Designing a minibinder for a HEAT repeat protein

The target was a HEAT repeat protein from Gimesia panareensis.

Target sequence: MVGVRKTERERMESDEKQVRQAIEYLLGIDKTEHWPATDPPIPMSPEDYGVVSAMSLGKMNVPTAESMAALIYGAIHFDDPYVKIACSEAISDINLKLAKSIFYLQTMDTDSDVRERAFELLWNSDTADLGLARSVRDRLLHDPDEFVRSTASRYIDP

Starting binder sequence: MTEYEKSIAEIPYDFMKDLVKEAELDQSVFDLVEYQKNDPDATVEDAFGLLDYVADEVIEKIK

Predicted complex (target, then binder):
């Protein structure tokens, strides 16, 4: 019993530190490259670290107000489109209903890669009623970006 | 505002109420969320703006 408590306490403390590091990175509190300290042949870029940070928060089974706030902030404000989407995907692992709202918001993002991917996520998440996803598709068929229009045209009513 | 957009706006309001309680934010923030939820002129964009604001309030508490 004592050994199990020590091991579980040590795991909880490591998980807590990882969660805090991910939160601080997504919030832009520390944007330096010293965070992605890895030893692979392929270095981890700031964008890759942002994606890993979002995934780490989405994999934790105990969502906190702070972790959700960081994911929401990243989904709205992060400067890299792949990190923005990683944040909303992480939200979908915790709260699918909220994630659908965030996907909808992201279909109006200034970045066309965000609009395109968020639409696909919205379409694939709206299993009970495609009405919202159809409304967004109809708008994106007239998107200023050629690739967003092309992607929207591929989603046909079942 | 379409019926779909109304439903999308309601989800952030429900989440914001839970977030305010969990983070123990000031009652005035909760009252703002309730006030805006009941404002017939509030748009979907207003709901997301408030969500962003509430998230910022949580972040400020951890600093």
């Amino acid at each position: 019993m004592v050994g199990v408590r020590k091991t579980e306490r040590e795991r909880m403390e490591s998980d807590e530190k990882q969660v805090r590091q991910a939160i601080e990175y997504l919030l832009g509190i520390d944007k330096t490259e010293h965070w992605p300290a890895t030893d692979p042949p392929i270095p981890m870029s700031p964008e890759d670290y942002g994606v890993v940070s979002a995934m780490s928060l989405g994999k934790m089974n105990v969502p906190t107000a702070e972790s959700m706030a960081a994911l929401i902030y990243g989904a709205i404000h992060f400067d890299d489109p792949y990190v923005k989407i990683a944040c909303s995907e992480a939200i979908s692992d915790i709260n699918l209903k909220l994630a659908k709202s965030i996907f909808y918001l992201q279909t109006m993002d200034t970045d066309s890669d965000v609009r395109e991917r968020a639409f696909e996520l919205l379409w694939n998440s709206d299993t009970a009623d495609l009405g919202l996803a159809r409304s967004v598709r109809d708008r994106l068929l007239h998107d200023p970006d050629e690739f967003v229009r092309s992607t929207a045209s591929r989603y046909i009513d079942p | 505002m379409t019926e779909y957009e109304k439903s999308i706006a309601e989800i952030p309001y429900d989440f914001m109420k839970d977030l305010v309680k969990e983070a123990e934010l000031d009652q005035s923030v909760f009252d703002l969320v309730e006030y805006q939820k009941n404002d017939p002129d509030a748009t979907v964009e207003d709901a997301f703006g408030l969500l962003d604001y509430v998230a910022d309030e949580v972040i400020e508490k951890i600093k």

All structures and binding effects here were computed, and only experiments could confirm them.

The first design made two replacements in the binder's third helix, V44T and I62V, which were expected to hurt binding badly. Threonine at 44 grazed the target's Y104, as valine had, and the shorter residue at 62 still met the target's E66. The binder's V58 lost touch with E66, but these modest changes hardly explained so large a setback. The starting sequence remained the running best.

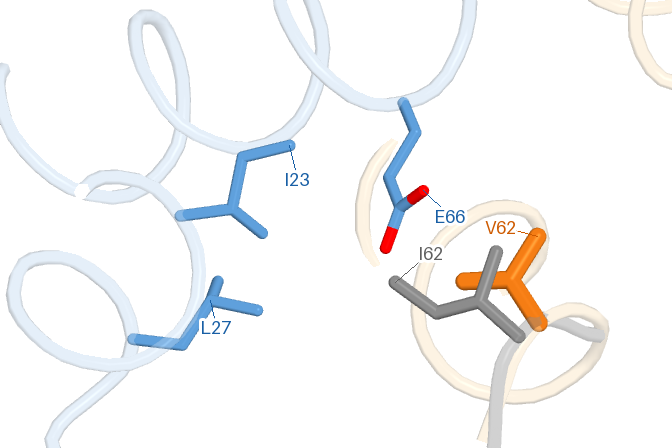
I62V, with the old side chain in gray, the new one in orange and target residues I23, L27 and E66 in blue. These views use one predicted model apiece and draw its polar contacts as dashes; some don't hold up in repeat predictions, and the text doesn't count them.

D56N, also in the third helix, was expected to help. Aspartate had only brushed the target's Y73, while asparagine brushed both Y73 and H77. The two side chains are nearly the same size, so the benefit may have come from removing a negative charge at the edge of the interface. This design became the running best.

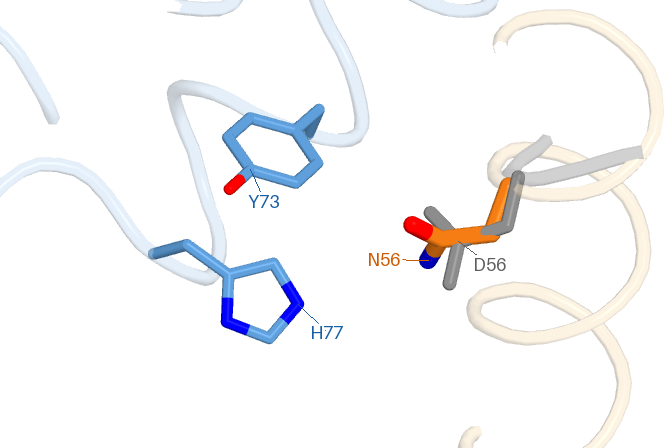
D56N beside target residues Y73 and H77.

Pairing F48Y with L51I in the same helix was predicted to hurt severely. Tyrosine kept phenylalanine's contacts with the target's Y104 and L105 and formed hydrogen bonds to its S101, while isoleucine stayed against the target's I72. Burying a hydroxyl can cost more than its hydrogen bonds repay, and isoleucine branches closer to the backbone than leucine, so either replacement could have been responsible.

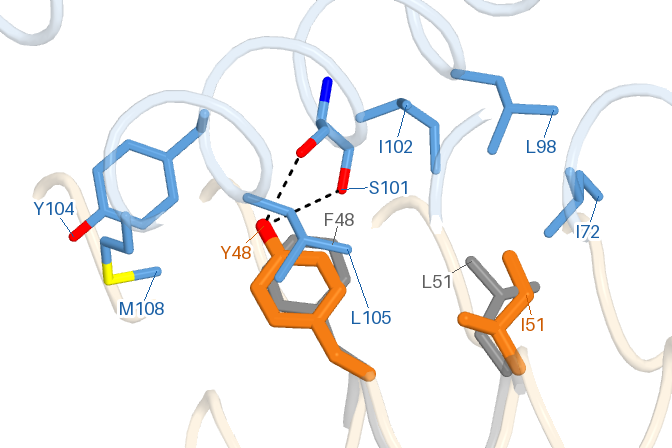
F48Y and L51I among target residues including I72, S101, Y104 and L105.

Next came L51F with K63V, at the binder's tail, and this was also expected to hurt a great deal. Position 63 stayed against the target's I29, but position 51 left the target's I72 for L98 and S101. The whole binder shifted, its E10 gaining a salt bridge to the target's K97 as its I8 lost hold of S101. The ring may have been too bulky for leucine's place.

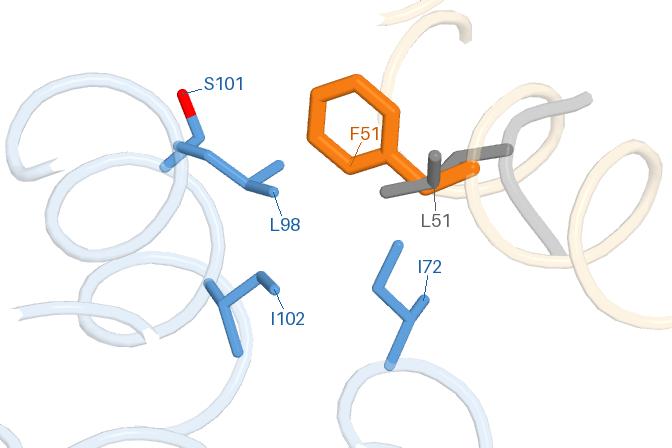
L51F with target residues I72, L98, S101 and I102.

On its own, V58A in the third helix was predicted to hurt sharply. Valine had nestled against the target's A65, E66 and A69, whereas alanine scarcely reached A69. The binder moved, separating its A55 from the target's A69 and its I8 from the target's Y104. Valine's methyl groups apparently filled a space that helped seat the entire binder.

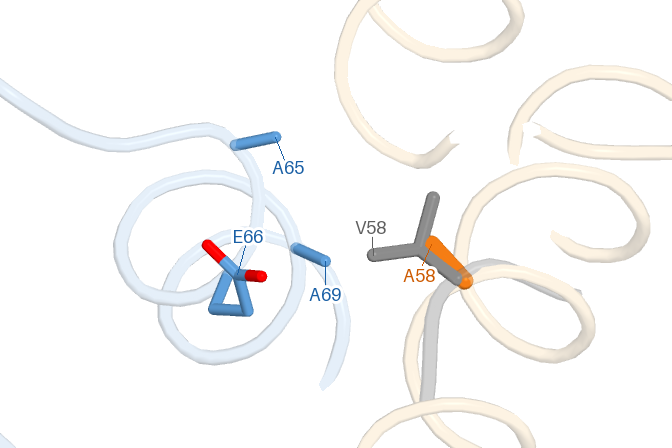
V58A facing target residues A65, E66 and A69.

In the first helix, Y4P and I8V together were expected to make little difference. Proline lay against the target's G131 and L132 as tyrosine had, and valine preserved isoleucine's contacts with the target's S101, Y104 and L132, including a backbone hydrogen bond to S101. Proline is often tolerated near the start of a helix, which may have applied here. The running best still carried only D56N.

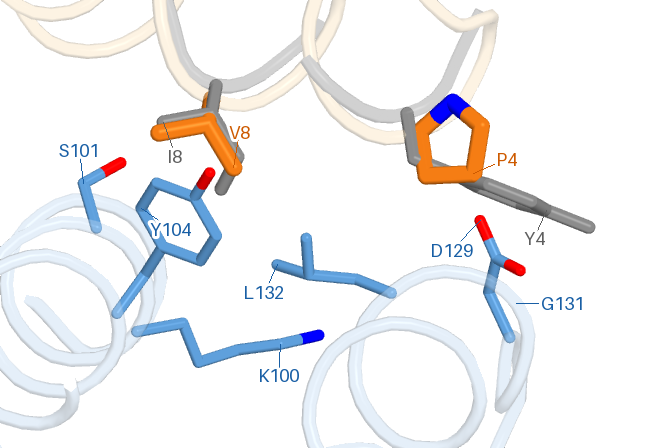
Y4P and I8V near target residues including S101, Y104, G131 and L132.

F48G removed a third-helix side chain altogether and was expected to hurt. Phenylalanine had covered the target's S101, Y104 and L105, but glycine made only a glancing contact with L105. The binder's V44 and E45 settled against the target's Y104 and M108, respectively, without making up the difference. The lost hydrophobic surface probably mattered, and glycine may also have loosened the helix.

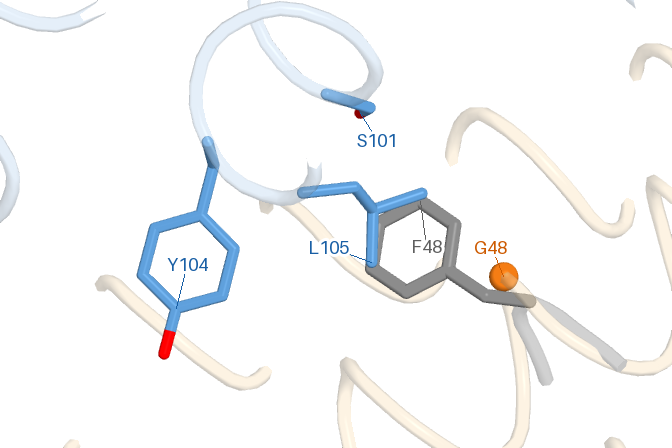
F48G opposite target residues S101, Y104 and L105.

Enlarging two third-helix residues with F48W and I59F was predicted to hurt greatly. In the running best, F48 rested by the target's Y104 and L105, and I59 by its L27 and Y73. The new design could not be placed reliably on the target, so there were no trustworthy contacts to compare. Crowding was plausible at either position.

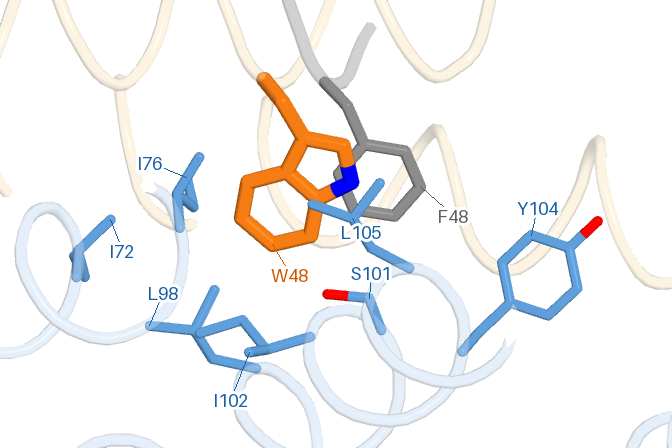
F48W with target residues including S101, Y104 and L105.

The combination of F48I and V58Y was likewise expected to hurt badly. It took away the ring facing the target's Y104 and L105 and put a ring where valine had met the target's A65, E66 and A69. Again the binder's placement was too uncertain to interpret, and neither replacement could be singled out.

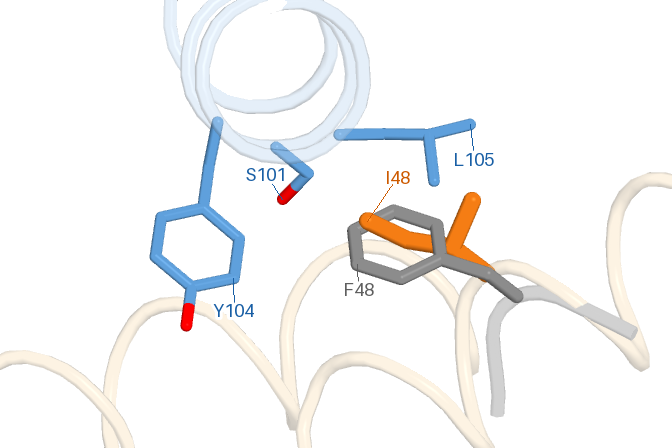
F48I alongside target residues S101, Y104 and L105.

With I11E in the first helix and I62L in the third, predicted binding stayed about level. Glutamate leaned on the target's K97 as isoleucine had, though no salt bridge appeared despite their opposite charges. Leucine maintained the contact with the target's E66. Both positions seemed to allow some variation, but neither replacement was carried forward.

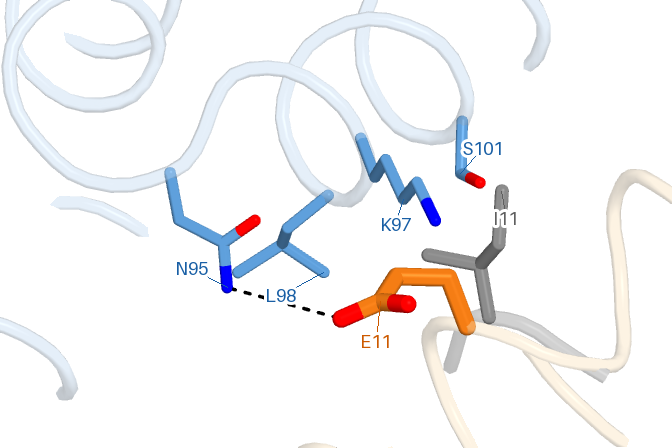
I11E near target residues N95, K97, L98 and S101.

The single replacement V58F was expected to hurt severely. Phenylalanine touched the target's E66 and A69 but gave up valine's contact with A65. Further along the helix, the binder's A55 came away from A69, and its D52 no longer pressed against the target's I76 and H77. Since alanine had also fared poorly, position 58 appeared to need a close match in size, with valine between the two extremes.

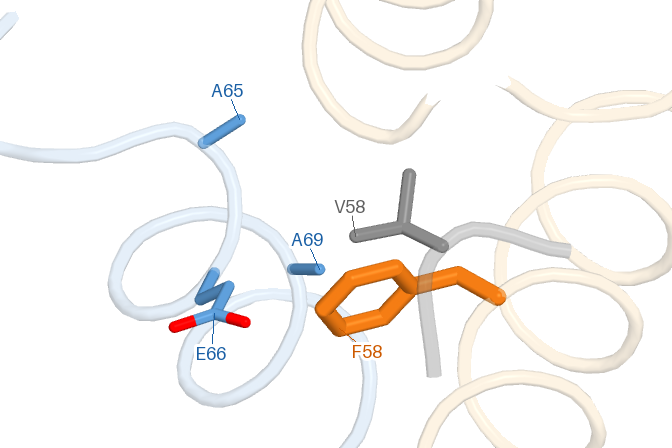
V58F beside target residues A65, E66 and A69.

Y4P returned alongside the third-helix replacement I59V, in a design expected neither to help nor to hurt. Proline met the target's L132, though no longer G131. Valine at 59 retained the target's L27 and Y73 and added A69, while the binder's V58 lost the target's A65. A slightly smaller hydrophobic residue seemed adequate at 59, and the running best was unchanged.

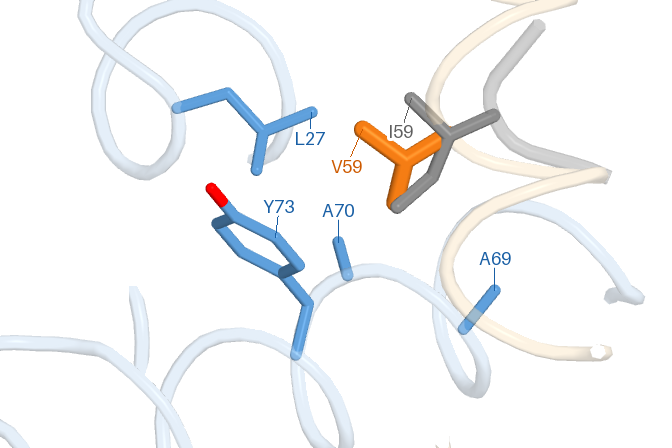
I59V among target residues L27, A69, A70 and Y73.

E22V in the first helix and D52F in the third were together predicted to hurt a great deal. E22 had made a hydrogen bond to the backbone of the target's A65, and D52 one to its H77. Neither hydrophobic side chain could do the same. The binder took up a different position, with V22 against the target's Y104 and M108 and F52 against its N95 and L98, suggesting that one or both polar residues had helped orient it.

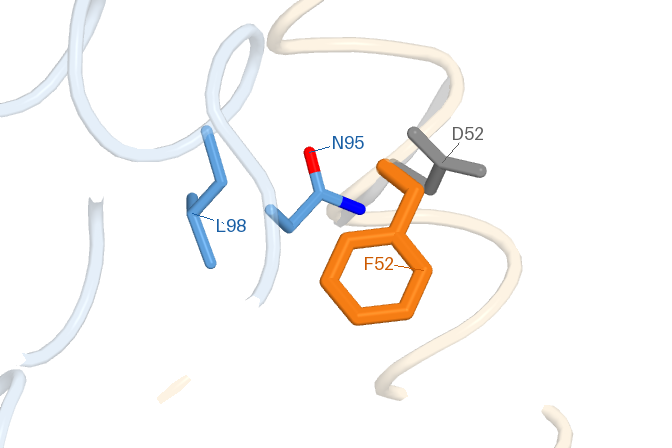
D52F with target residues N95 and L98, the old binder superimposed on the new pose.

Two first-helix replacements, Y4E and I11T, were expected to help. Glutamate only skimmed the target's G131, L132 and S135, where tyrosine had sat firmly on the first two. Threonine kept the contact with the target's K97 and added L98, while the binder's E5 lost its hydrogen bond to the target's Y104. These contacts did not clearly explain the gain, though polar residues may have suited the interface's rim. Both joined D56N in the running best.

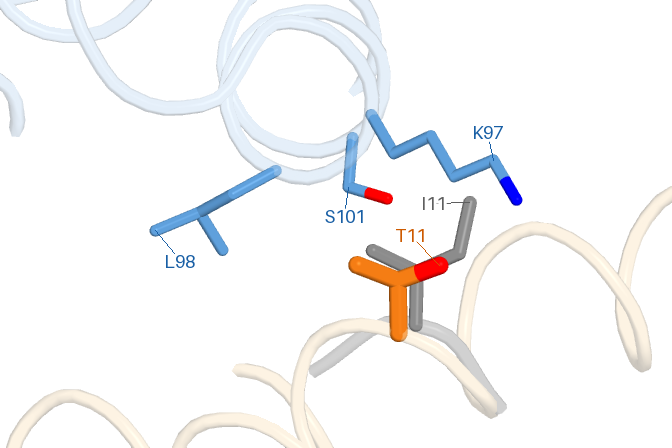
I11T next to target residues K97, L98 and S101.

Shortening a residue in each contacting helix, through E5D and L51V, was predicted to hurt sharply. E5 had lightly touched the target's Y104, but aspartate found no lasting partner. Valine still reached the target's I72, although the binder's D52 lost contact with the target's I76. Every design replacing L51 had fared very poorly, hinting that leucine's shape mattered, but each had included another replacement.

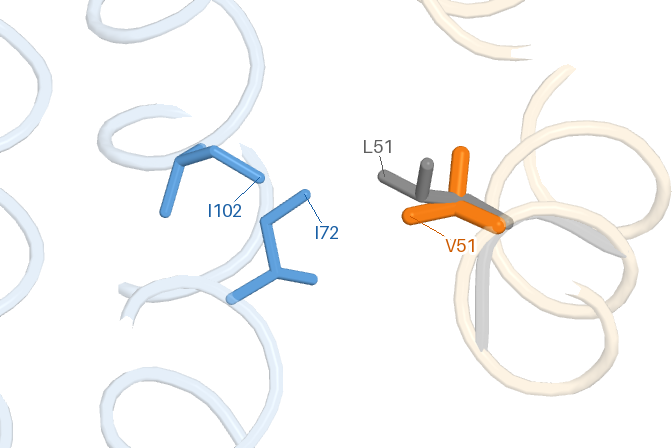
L51V facing target residues I72 and I102.

P12L in the first helix and A55V in the third were expected to help as a pair. Leucine met the target's S101 as proline had, and valine added the target's Y73 to alanine's contacts with A69 and I72. Some contacts elsewhere disappeared, including the backbone hydrogen bond from the binder's I8 to S101. Valine may have filled spare room, and removing a mid-helix proline may have steadied the binder. Both replacements entered the running best.

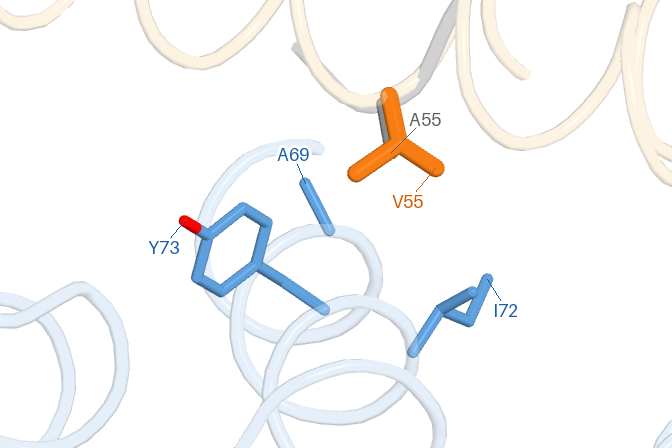
A55V with target residues A69, I72 and Y73.

From there, D52Q with V55F was predicted to hurt badly. Glutamine preserved the hydrogen bond to the target's H77, and phenylalanine touched the same target residues as valine. Yet along the same helix, the binder's L51, V58 and I62 lost their respective contacts with the target's I72, A69 and E66. The large ring may have propped the helix away from the surface, although glutamine could have contributed.

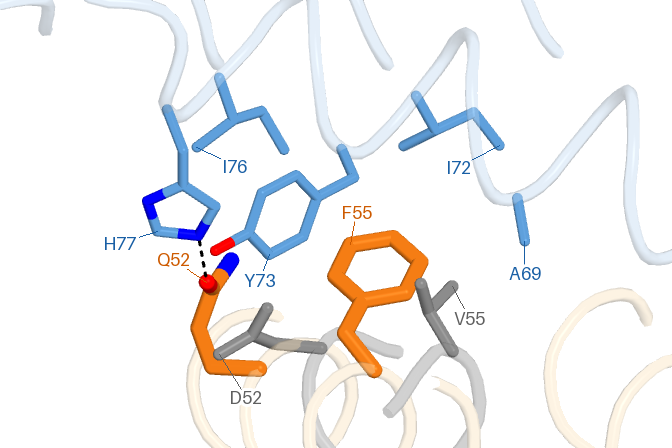
D52Q and V55F beside target residues A69, I72, Y73, I76 and H77.

Putting aromatic residues into the first helix with I8W and L12Y was expected to hurt greatly. Tryptophan kept the target's S101 and L132 but traded Y104 for K100. Tyrosine stayed on S101 and added a hydrogen bond to its backbone, while the binder's F48 lost contact with that serine. The new rings may have crowded a patch that F48 already occupied.

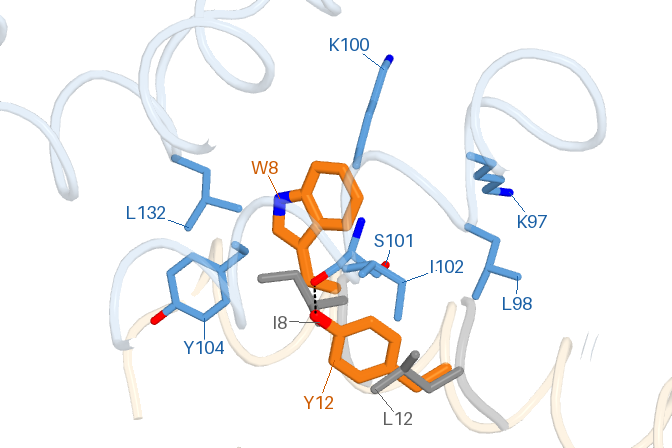
I8W and L12Y among target residues including K100, S101, Y104 and L132.

T11Y and L12Q, neighbours in the first helix, were predicted to hurt. Position 11 still lay against the target's K97 and position 12 against its S101. The target's Y104 regained a hydrogen bond from the binder's E5 but lost contact with the binder's I8. The contacts offered no clear cause, though added bulk at 11 or polarity at 12 might have been unfavorable. Neither replacement was kept.

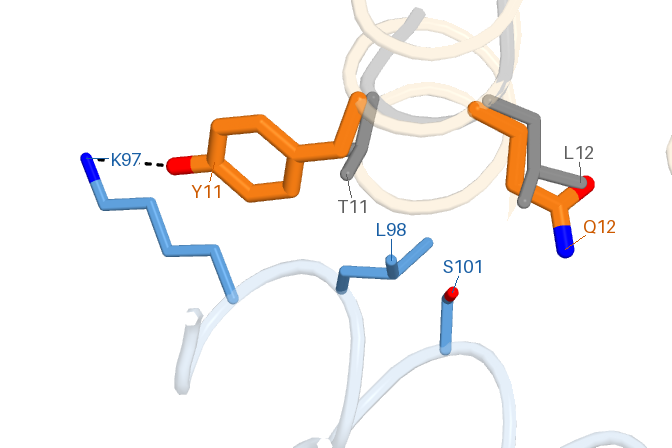
T11Y and L12Q near target residues K97, L98 and S101.

The best design overall carried Y4E, I11T, P12L, A55V and D56N. It was predicted to bind far better than the starting design, and its interface was modelled with confidence.

Final binder sequence: MTEEEKSIAETLYDFMKDLVKEAELDQSVFDLVEYQKNDPDATVEDAFGLLDYVVNEVIEKIK

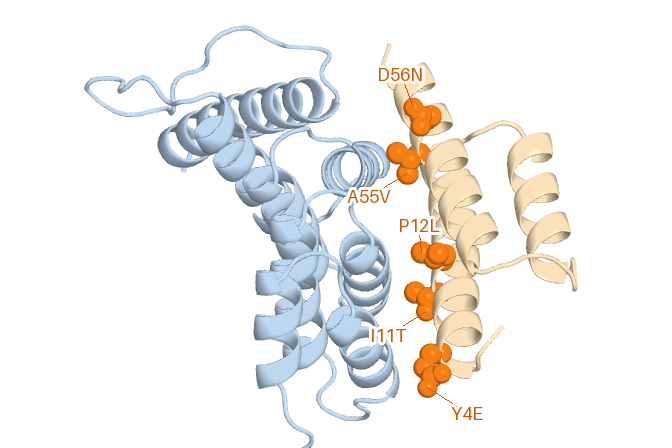
The final complex, with the target in pale blue, the binder in pale orange and side chains that differ from the start as orange spheres.

For this target, the predictions favored two binder helices presenting a closely fitted, mostly hydrophobic face. On the third helix, that meant phenylalanine at 48 against the target's S101, Y104 and L105, leucine at 51 against its I72, valines at 55 and 58 around its A69, and isoleucine or valine at 59 against its L27 and Y73. Among these, the evidence was firmest at 48 and 58, where single replacements were tried. On the first helix, I8 and L12 covered the area around the target's S101, while F15 met the target's M68, I72 and L98, and L19 its A65. F15 and L19 were never varied.

Around that face, the predictions favored polar binder residues: glutamate at 4 together with threonine at 11, neutral asparagine at 56, and the original E22 and D52, the latter hydrogen bonded to the target's H77. They argued against stripping back the side chains at 48 or 58 and against making 22 and 52 both hydrophobic. They also disfavored every design that put an aromatic ring at 8, 11, 12, 51, 55, 58 or 59, even when it gained a hydrogen bond or salt bridge, although only at 58 was the ring tested alone.